A minibinder against a putative aliphatic sulfonates-binding protein

The starting design was a helical minibinder of 65 residues, set against a putative aliphatic sulfonates-binding protein. Every structure described here was predicted, and every judgement of binding was computed from those structures rather than measured.

Target sequence: MKRRQFLALSAAAAGLAGASSLALAREANRSLKEIRIGYQKTGVLVIARQQATLEKYFNDKGVQIKWIEFTSGPPMLEAMSVGSVDFGAVGDSPPVFAQAANANIVYVAGQRISNGQGILVPHDSTIQSVAGLKGKRVGFTKGSSAHNIVVQALEKAGLAYEDITPIYLTPPDAGPAFANGSIDAWAVWDPYFAIGEKKQNGRILINAHEVTKTNSFFIANKDFAREQPVILADVIRKLAEAAEWAEANRSSVATSLAGVTGVPLDIQTVAADRASFLIGPITDDIIETQQGVADRFHKLGLIPKPVAIRDIVWKPPQS

Starting design: MEKLKFKTHQEVKDFSFAFFRKLFRESKEGEGVEIGDLYMKYYPAMLEASEENLKILEDFLNEVL

Predicted complex (target, then binder):
């Protein structure tokens, strides 16, 4: 953040103690004329953004779509909690951490993750297995889906979390650290996973698919989901159409993602070939898997209290 | 504003989250990456209670407020 911009934002925050009632009133006054969507450089939302899938449906109804980019799930869910983002996509871990912090969010749809996440080591590394991570510096984004993969990979290898040195980095910062040897391993998701593999001389130590079942999620602001359930259902339905197209058109997906994200085509081809795009409801099996993620983070002291995932699952309206 | 002091990590954590929530609420379109990156710089300190993390957050808040 530029110093001038940072100082201006900080000065605006100076009235923090007296803002509670005003914040609620401002959220209630938010226009129904727009839907604000948080996205990252991968997944169905990027495809829907490029194709104007939601705009084509909603603009004729007087509703605008506004897209807000994030590099990871945790800040997107913070923005969502305060009503700056209505809807977005994240991995499995961010909503667990957000729920433990009493964030104003609900789960609205799910997506099974495939081969687009894992742990990288440098190509010439002597590390041959997860057991070899003992005593090593492992970089990943705290509270991300990569965090869950690290925790479960270590457990499966018979290692304690304390057997590694976690280096908490965002993907943009972790890439350079990986390339220059400041971390010994990097847990991350696509497109960063493919960038590390193809541009930063990395190799896959373990894919998330070899570690555990993983899901990703579509999450909504709780008030938005309660107040606009038909609109939210329509958003999910239109995105499901884009997801079905993406499953059948992976080479076109790669071209589109490269064009709209600025990530090279060879990287997006790798990412698109291993992605899973189909969107489905939050089933009991998905809740149970997600509950396991939450319970594991609590047991390790990574969240301060247990959470019940079912408490924040949205029930779609009957059509 | 007087220098902020916090007795517990929970107090500085709650204040820090409220600070970032205000930044996100007041953000303009396109500022999500910049505010999000700042948030992620201090997010690890917000999640783990310790005297070191209390001091990190306290110093940050006093610098920016």

The binder met the target mainly through its first two helices. On helix 1, R21 formed a salt bridge with target E78 and, like R25, rested against target V82. Binder F24 lay on target P75, E78 and A79 and made a backbone hydrogen bond to S84. On helix 2, E29 paired with target K66, V33 touched target E69, and Y39, M40 and Y43 gathered around target P74. Farther along, binder P44 met target K142 and Y168, binder L47 lay against target F97 and K142, and binder E48, in the following loop, formed a salt bridge with that same lysine.

1. In this binder, L47F was predicted to leave binding about the same. The leucine on helix 2 had touched target F97 and K142. Phenylalanine kept F97 and exchanged K142 for P304, while binder Y43 picked up contacts with target F97 and K142. The site appeared to accept a larger hydrophobic side chain without rewarding it, and the starting design remained the running best.

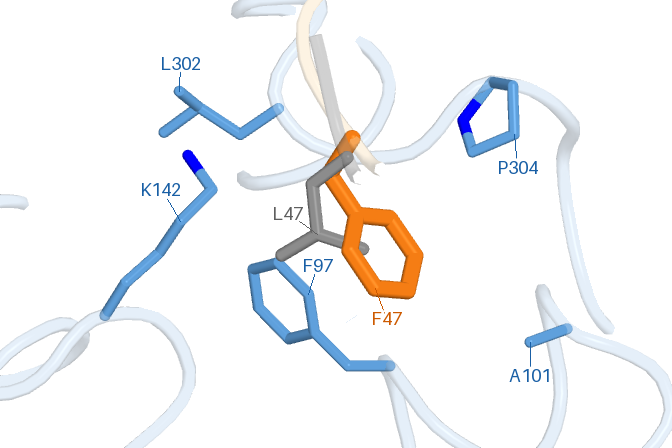
L47F beside target F97, K142 and P304, with the old side chain in gray, the new one in orange and the target residues in blue. Throughout, dashed lines are the polar contacts of just the one model drawn; the text follows the consensus of the predictions, so the two can differ.

2. For R21K+K22Y, the direction of predicted binding was downward. On helix 1, R21 had held the salt bridge to target E78 and leaned on V82, while K22 had no steady partner. The variant could not be placed on the target with confidence, so its contacts were unknown. Lysine keeps the charge but lacks arginine's reach and broad hydrogen-bonding group, which may have mattered, although the tyrosine could also have been responsible. Neither change was kept.

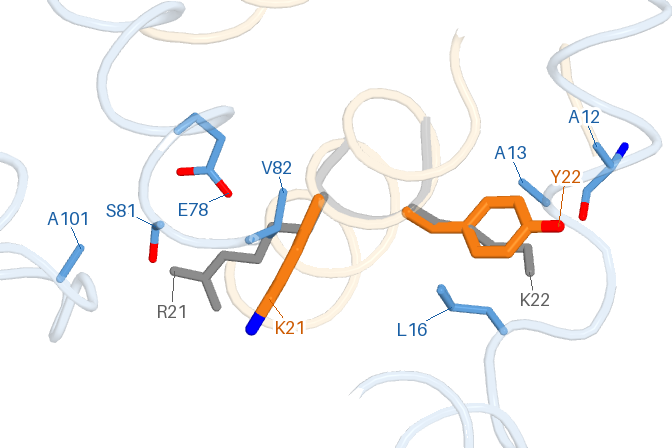
R21K+K22Y laid onto the earlier design's pose, near target A13, L16, E78 and V82.

3. L47V: predicted binding deteriorated versus the running best. Leucine had reached target F97 and K142, whereas the valine variant had no reliable placement. Since phenylalanine had been tolerated, the position probably needed a hydrophobic side chain long enough to span the gap. Valine is shorter, and its branching next to the backbone also suits a helix less well. L47 stayed.

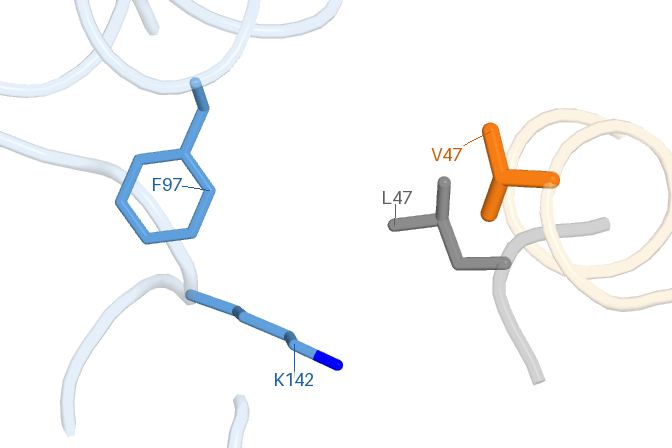
L47V with target F97 and K142.

4. In this binder, R25K boosted predicted binding. The arginine on helix 1 had rested on target V82, while the lysine only grazed V82 and S84. The positive charge was preserved and the contact became lighter, so the contacts did not explain the gain. R25K was carried forward in the new running best.

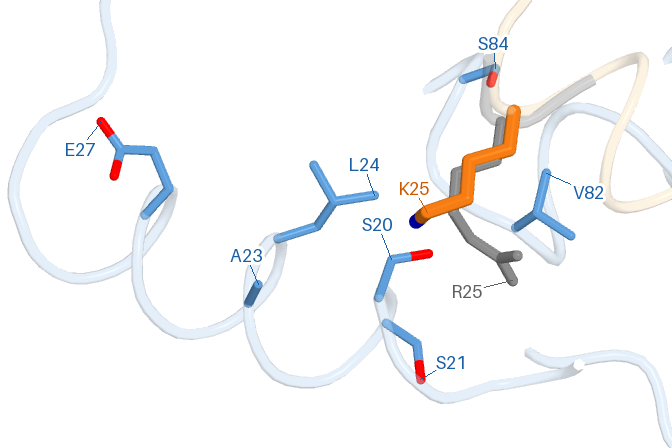
R25K with target V82 and S84, along with target L24 and E27.

5. For E29D, predicted binding moved steeply downward. In the running best, this helix 2 glutamate only brushed target K66, W67 and I68, yet shortening it by one carbon left no dependable model of the complex. Such light contacts hardly accounted for so large a loss. One possibility was that aspartate could not bring its charge close enough to target K66, the glutamate's partner in the starting design. E29 was retained.

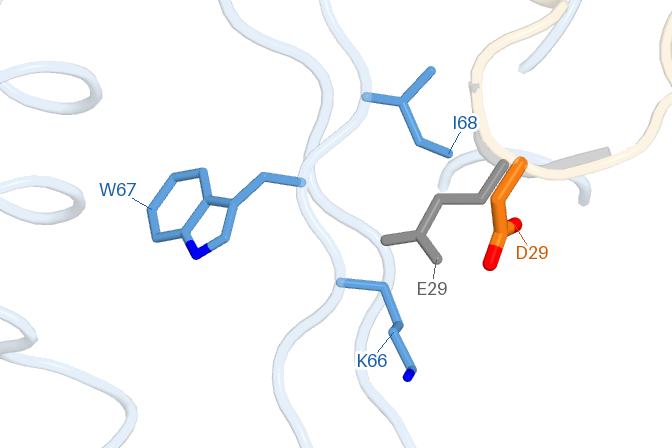
E29D overlaid on the earlier design's pose, with target K66, W67 and I68.

6. F19R+E34D: computed binding deteriorated sharply versus the running best. Both residues had faced the beginning of the target chain. F19, on helix 1, lay against target S10, and E34, on helix 2, touched target M1 and hydrogen-bonded to its backbone. The variant's position was uncertain. Replacing an aromatic ring with a charge may have disturbed packing, and the shorter acid may have missed its hydrogen bond, but the two effects could not be separated. Both changes were dropped.

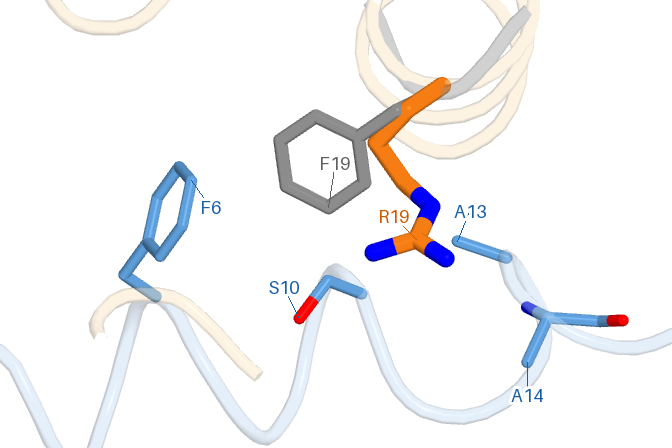
F19R laid onto the earlier design's pose, near target F6, S10, A13 and A14.

7. In this binder, G32F greatly boosted predicted binding. Glycine, having no side chain, had only skimmed target I68, E69 and F70 from its place on helix 2. The new ring settled against target I68, F70, A79 and S84, and the binder shifted. Binder F17 gained contact with target A101, R21 hydrogen-bonded to that alanine's backbone, and E29 regained its salt bridge with target K66. In exchange, binder V33 lost a backbone hydrogen bond with target E69, and binder M40 and P44 lost their packing against target T170 and K142, respectively. Covering a largely hydrophobic patch probably outweighed those losses, and replacing glycine may also have steadied the helix. G32F joined R25K in the running best.

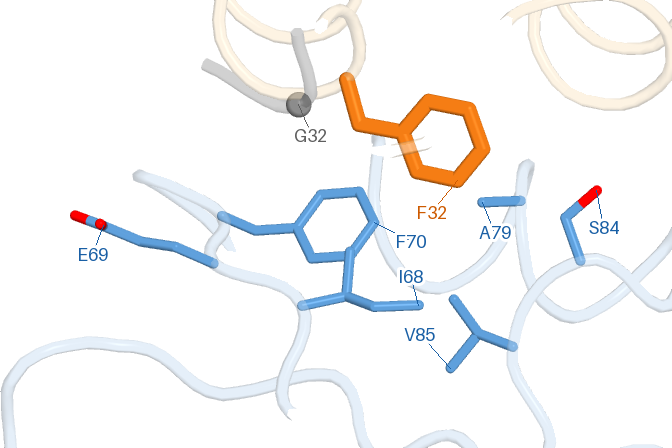
G32F among target I68, E69, F70, A79 and S84.

8. For F32I+Y43F, the predicted direction of binding was strongly downward. Isoleucine kept target I68 and F70 but no longer reached A79 or S84. Farther along helix 2, F43 kept target P74 and added F97. The binder moved, losing the packing of its R21 against target E78, the salt bridge from its E29 to target K66, and the packing of its E48 against target K142. A smaller, branched side chain at position 32 plausibly filled the patch less well, though this step alone could not assign the loss to either change. The pair was set aside.

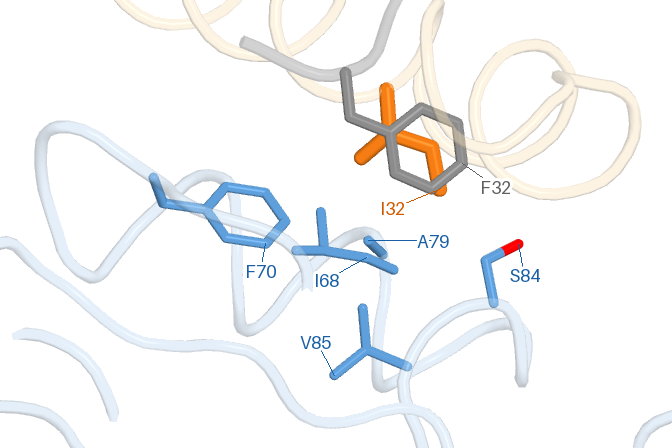
F32I with target I68, F70, A79 and S84.

9. F32E: modelled binding fell far below that of the running best. Like isoleucine, glutamate touched target I68 and F70 and missed A79 and S84. The binder shifted again, so that its P44 regained target K142, while its E29 and E48 stopped packing against target I68 and K142, respectively. This single change isolated position 32. The likely explanation was that the patch favored a broad nonpolar ring and offered little to compensate a charged group for leaving water. F32 stayed.

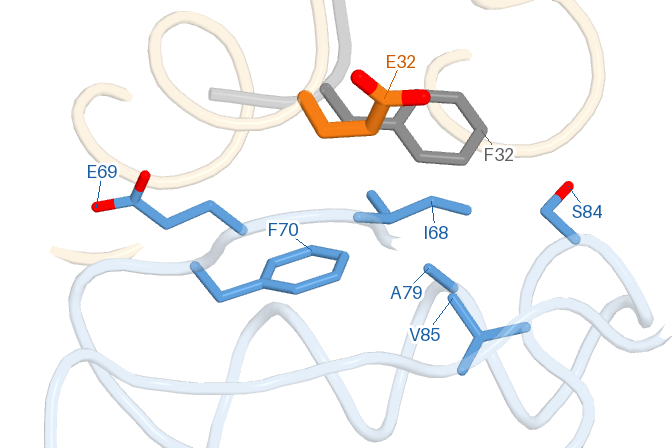
F32E with target I68, E69, F70, A79 and S84.

10. In this binder, D37Y reduced predicted binding. The aspartate on helix 2 had made a hydrogen bond to target T71, and tyrosine found no lasting contact in its place. A short carboxylate is a good partner for threonine, and the bulky ring apparently could not reproduce that geometry. The running best kept D37.

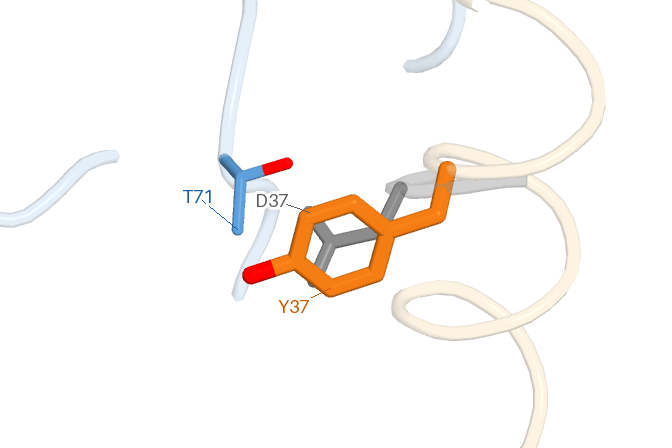
D37Y beside target T71.

11. For R21L+M40I, expected binding went sharply downward. On helix 1, R21 had combined a salt bridge to target E78, a hydrogen bond to the backbone of A101, and packing against E78, V82 and A103. On helix 2, M40 had covered target S72, P74 and P75. No trustworthy arrangement emerged for the variant. A leucine side chain can make neither polar interaction, and isoleucine is less able than methionine to mold itself over prolines, so either change could have contributed. Neither was carried forward.

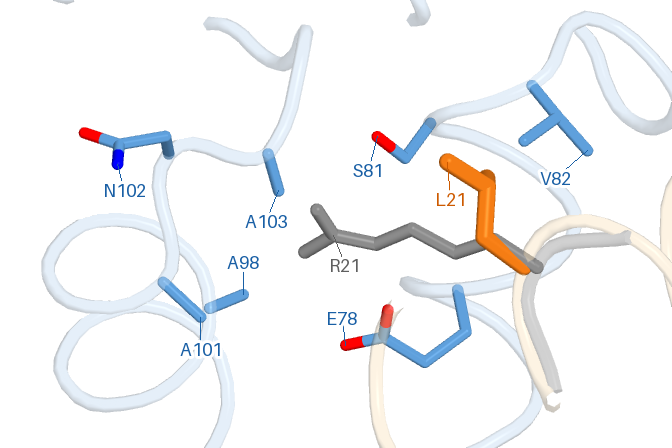
R21L overlaid on the earlier design's pose, with target E78, V82, A101 and A103.

12. R21H+E29Y: predicted binding deteriorated greatly versus the running best. These changes replaced the binder's salt-bridge partners for target E78 and K66 at once. E29 had also leaned on target I68 and sat near the like charge of the binder's own E34. The variant could not be positioned reliably, and any relief of that repulsion was presumably outweighed by the loss of charge pairing. The pair was discarded. Lysine, leucine and histidine had each fared worse at position 21, but always alongside another change, so the case for arginine remained an inference.

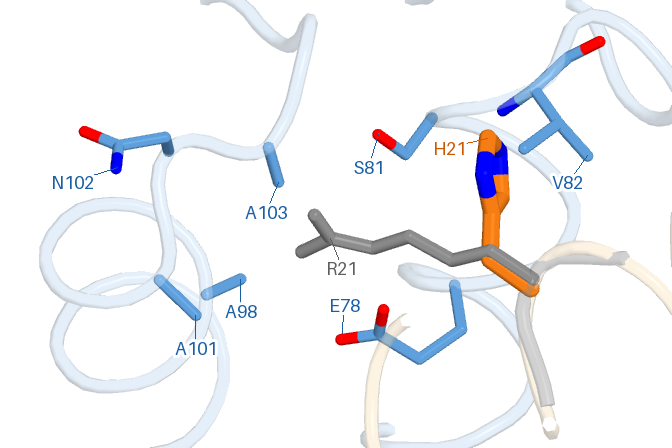
R21H laid onto the earlier design's pose, near target E78, S81, V82 and A101.

13. In this binder, K13V+F17H boosted predicted binding. Both changes lay on helix 1. K13 had only brushed target L302 and P304, and valine made no steady contact. F17 had rested on target E78 and A101, whereas histidine kept A101 and formed a hydrogen bond to E78. Giving that carboxylate a polar ring as a neighbor was a plausible source of the gain, but neither change was tested alone. Both entered the running best.

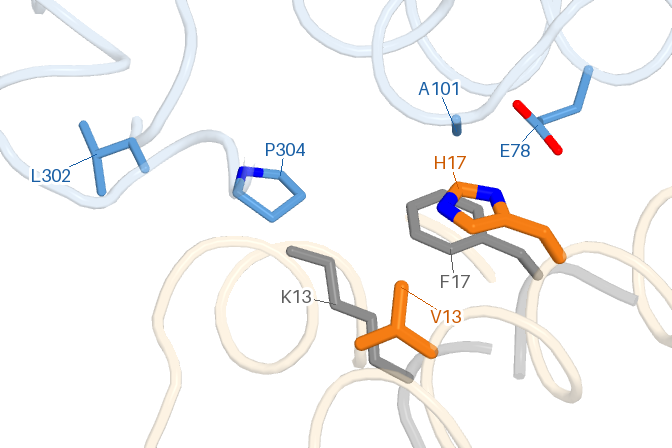
K13V+F17H with target E78, A101, L302 and P304.

14. For K22F+Y43F, predicted binding showed no clear move in either direction. On helix 1, K22 had touched target A13 and L16, and phenylalanine met F6 and L9 instead. On helix 2, F43 again added target F97 to its contact with P74. Binder M1 and L65 also gained contacts with target L7 and F6, respectively. The extra hydrophobic contact brought no evident net benefit, and the running best stood. The result suggested, without proving, that F32I had been the more costly change in step 8.

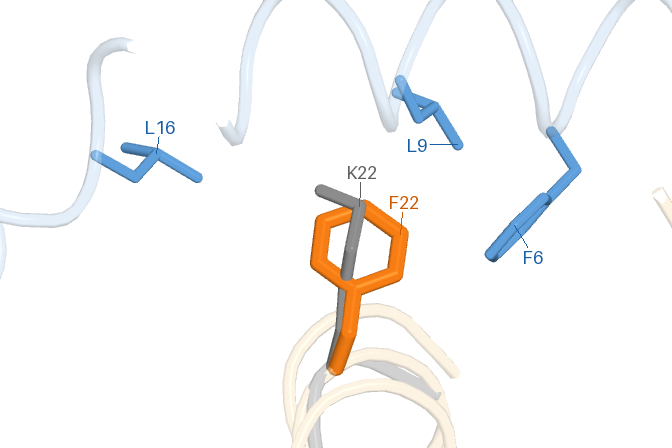
K22F with target F6, L9 and L16, the old binder laid onto the new pose.

The best design overall came from step 13 and carried K13V+F17H+R25K+G32F. It was predicted to bind far better than the starting design, and its interface was modelled with confidence.

Final design: MEKLKFKTHQEVVDFSHAFFRKLFKESKEGEFVEIGDLYMKYYPAMLEASEENLKILEDFLNEVL

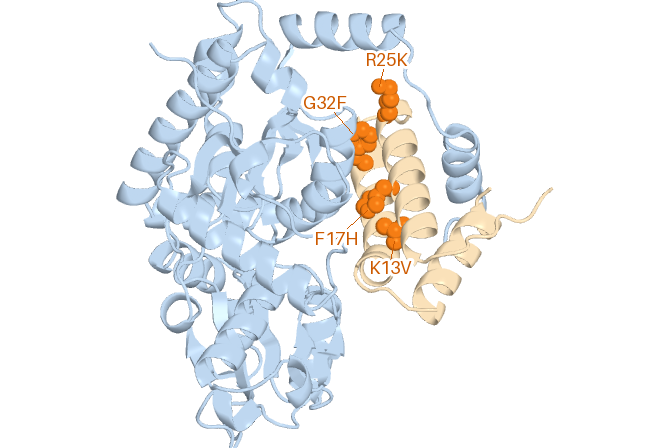
The whole final complex, with the target in pale blue, the binder in pale orange and the side chains that differ from the start as orange spheres.

What this target wanted most clearly, according to the predictions, was a broad aromatic side chain at binder position 32, lying against target I68, F70 and S84. Designs with glycine or glutamate there did far worse, as did the double change that included isoleucine. Around target E78, the favored design supplied polar partners: arginine at position 21 for a salt bridge and histidine at 17 for a hydrogen bond, although both were judged only in paired changes. The predictions also favored glutamate over aspartate at 29, facing target K66, aspartate over tyrosine at 37, facing target T71, and, for unclear reasons, lysine over arginine at 25.

Position 47 was best served by leucine or phenylalanine against target F97. Binder F24, Y39, M40 and Y43 formed a largely hydrophobic cover over target P74 and P75, and binder F19 rested on target S10, though none of these was tested singly. On the whole, the predictions favored filling the hydrophobic patch at target I68 and F70 while preserving the polar pairs. They argued against shortening the side chains at 29 and 47, placing a charge at 32, or trading a hydrogen bond or salt bridge for hydrophobic bulk.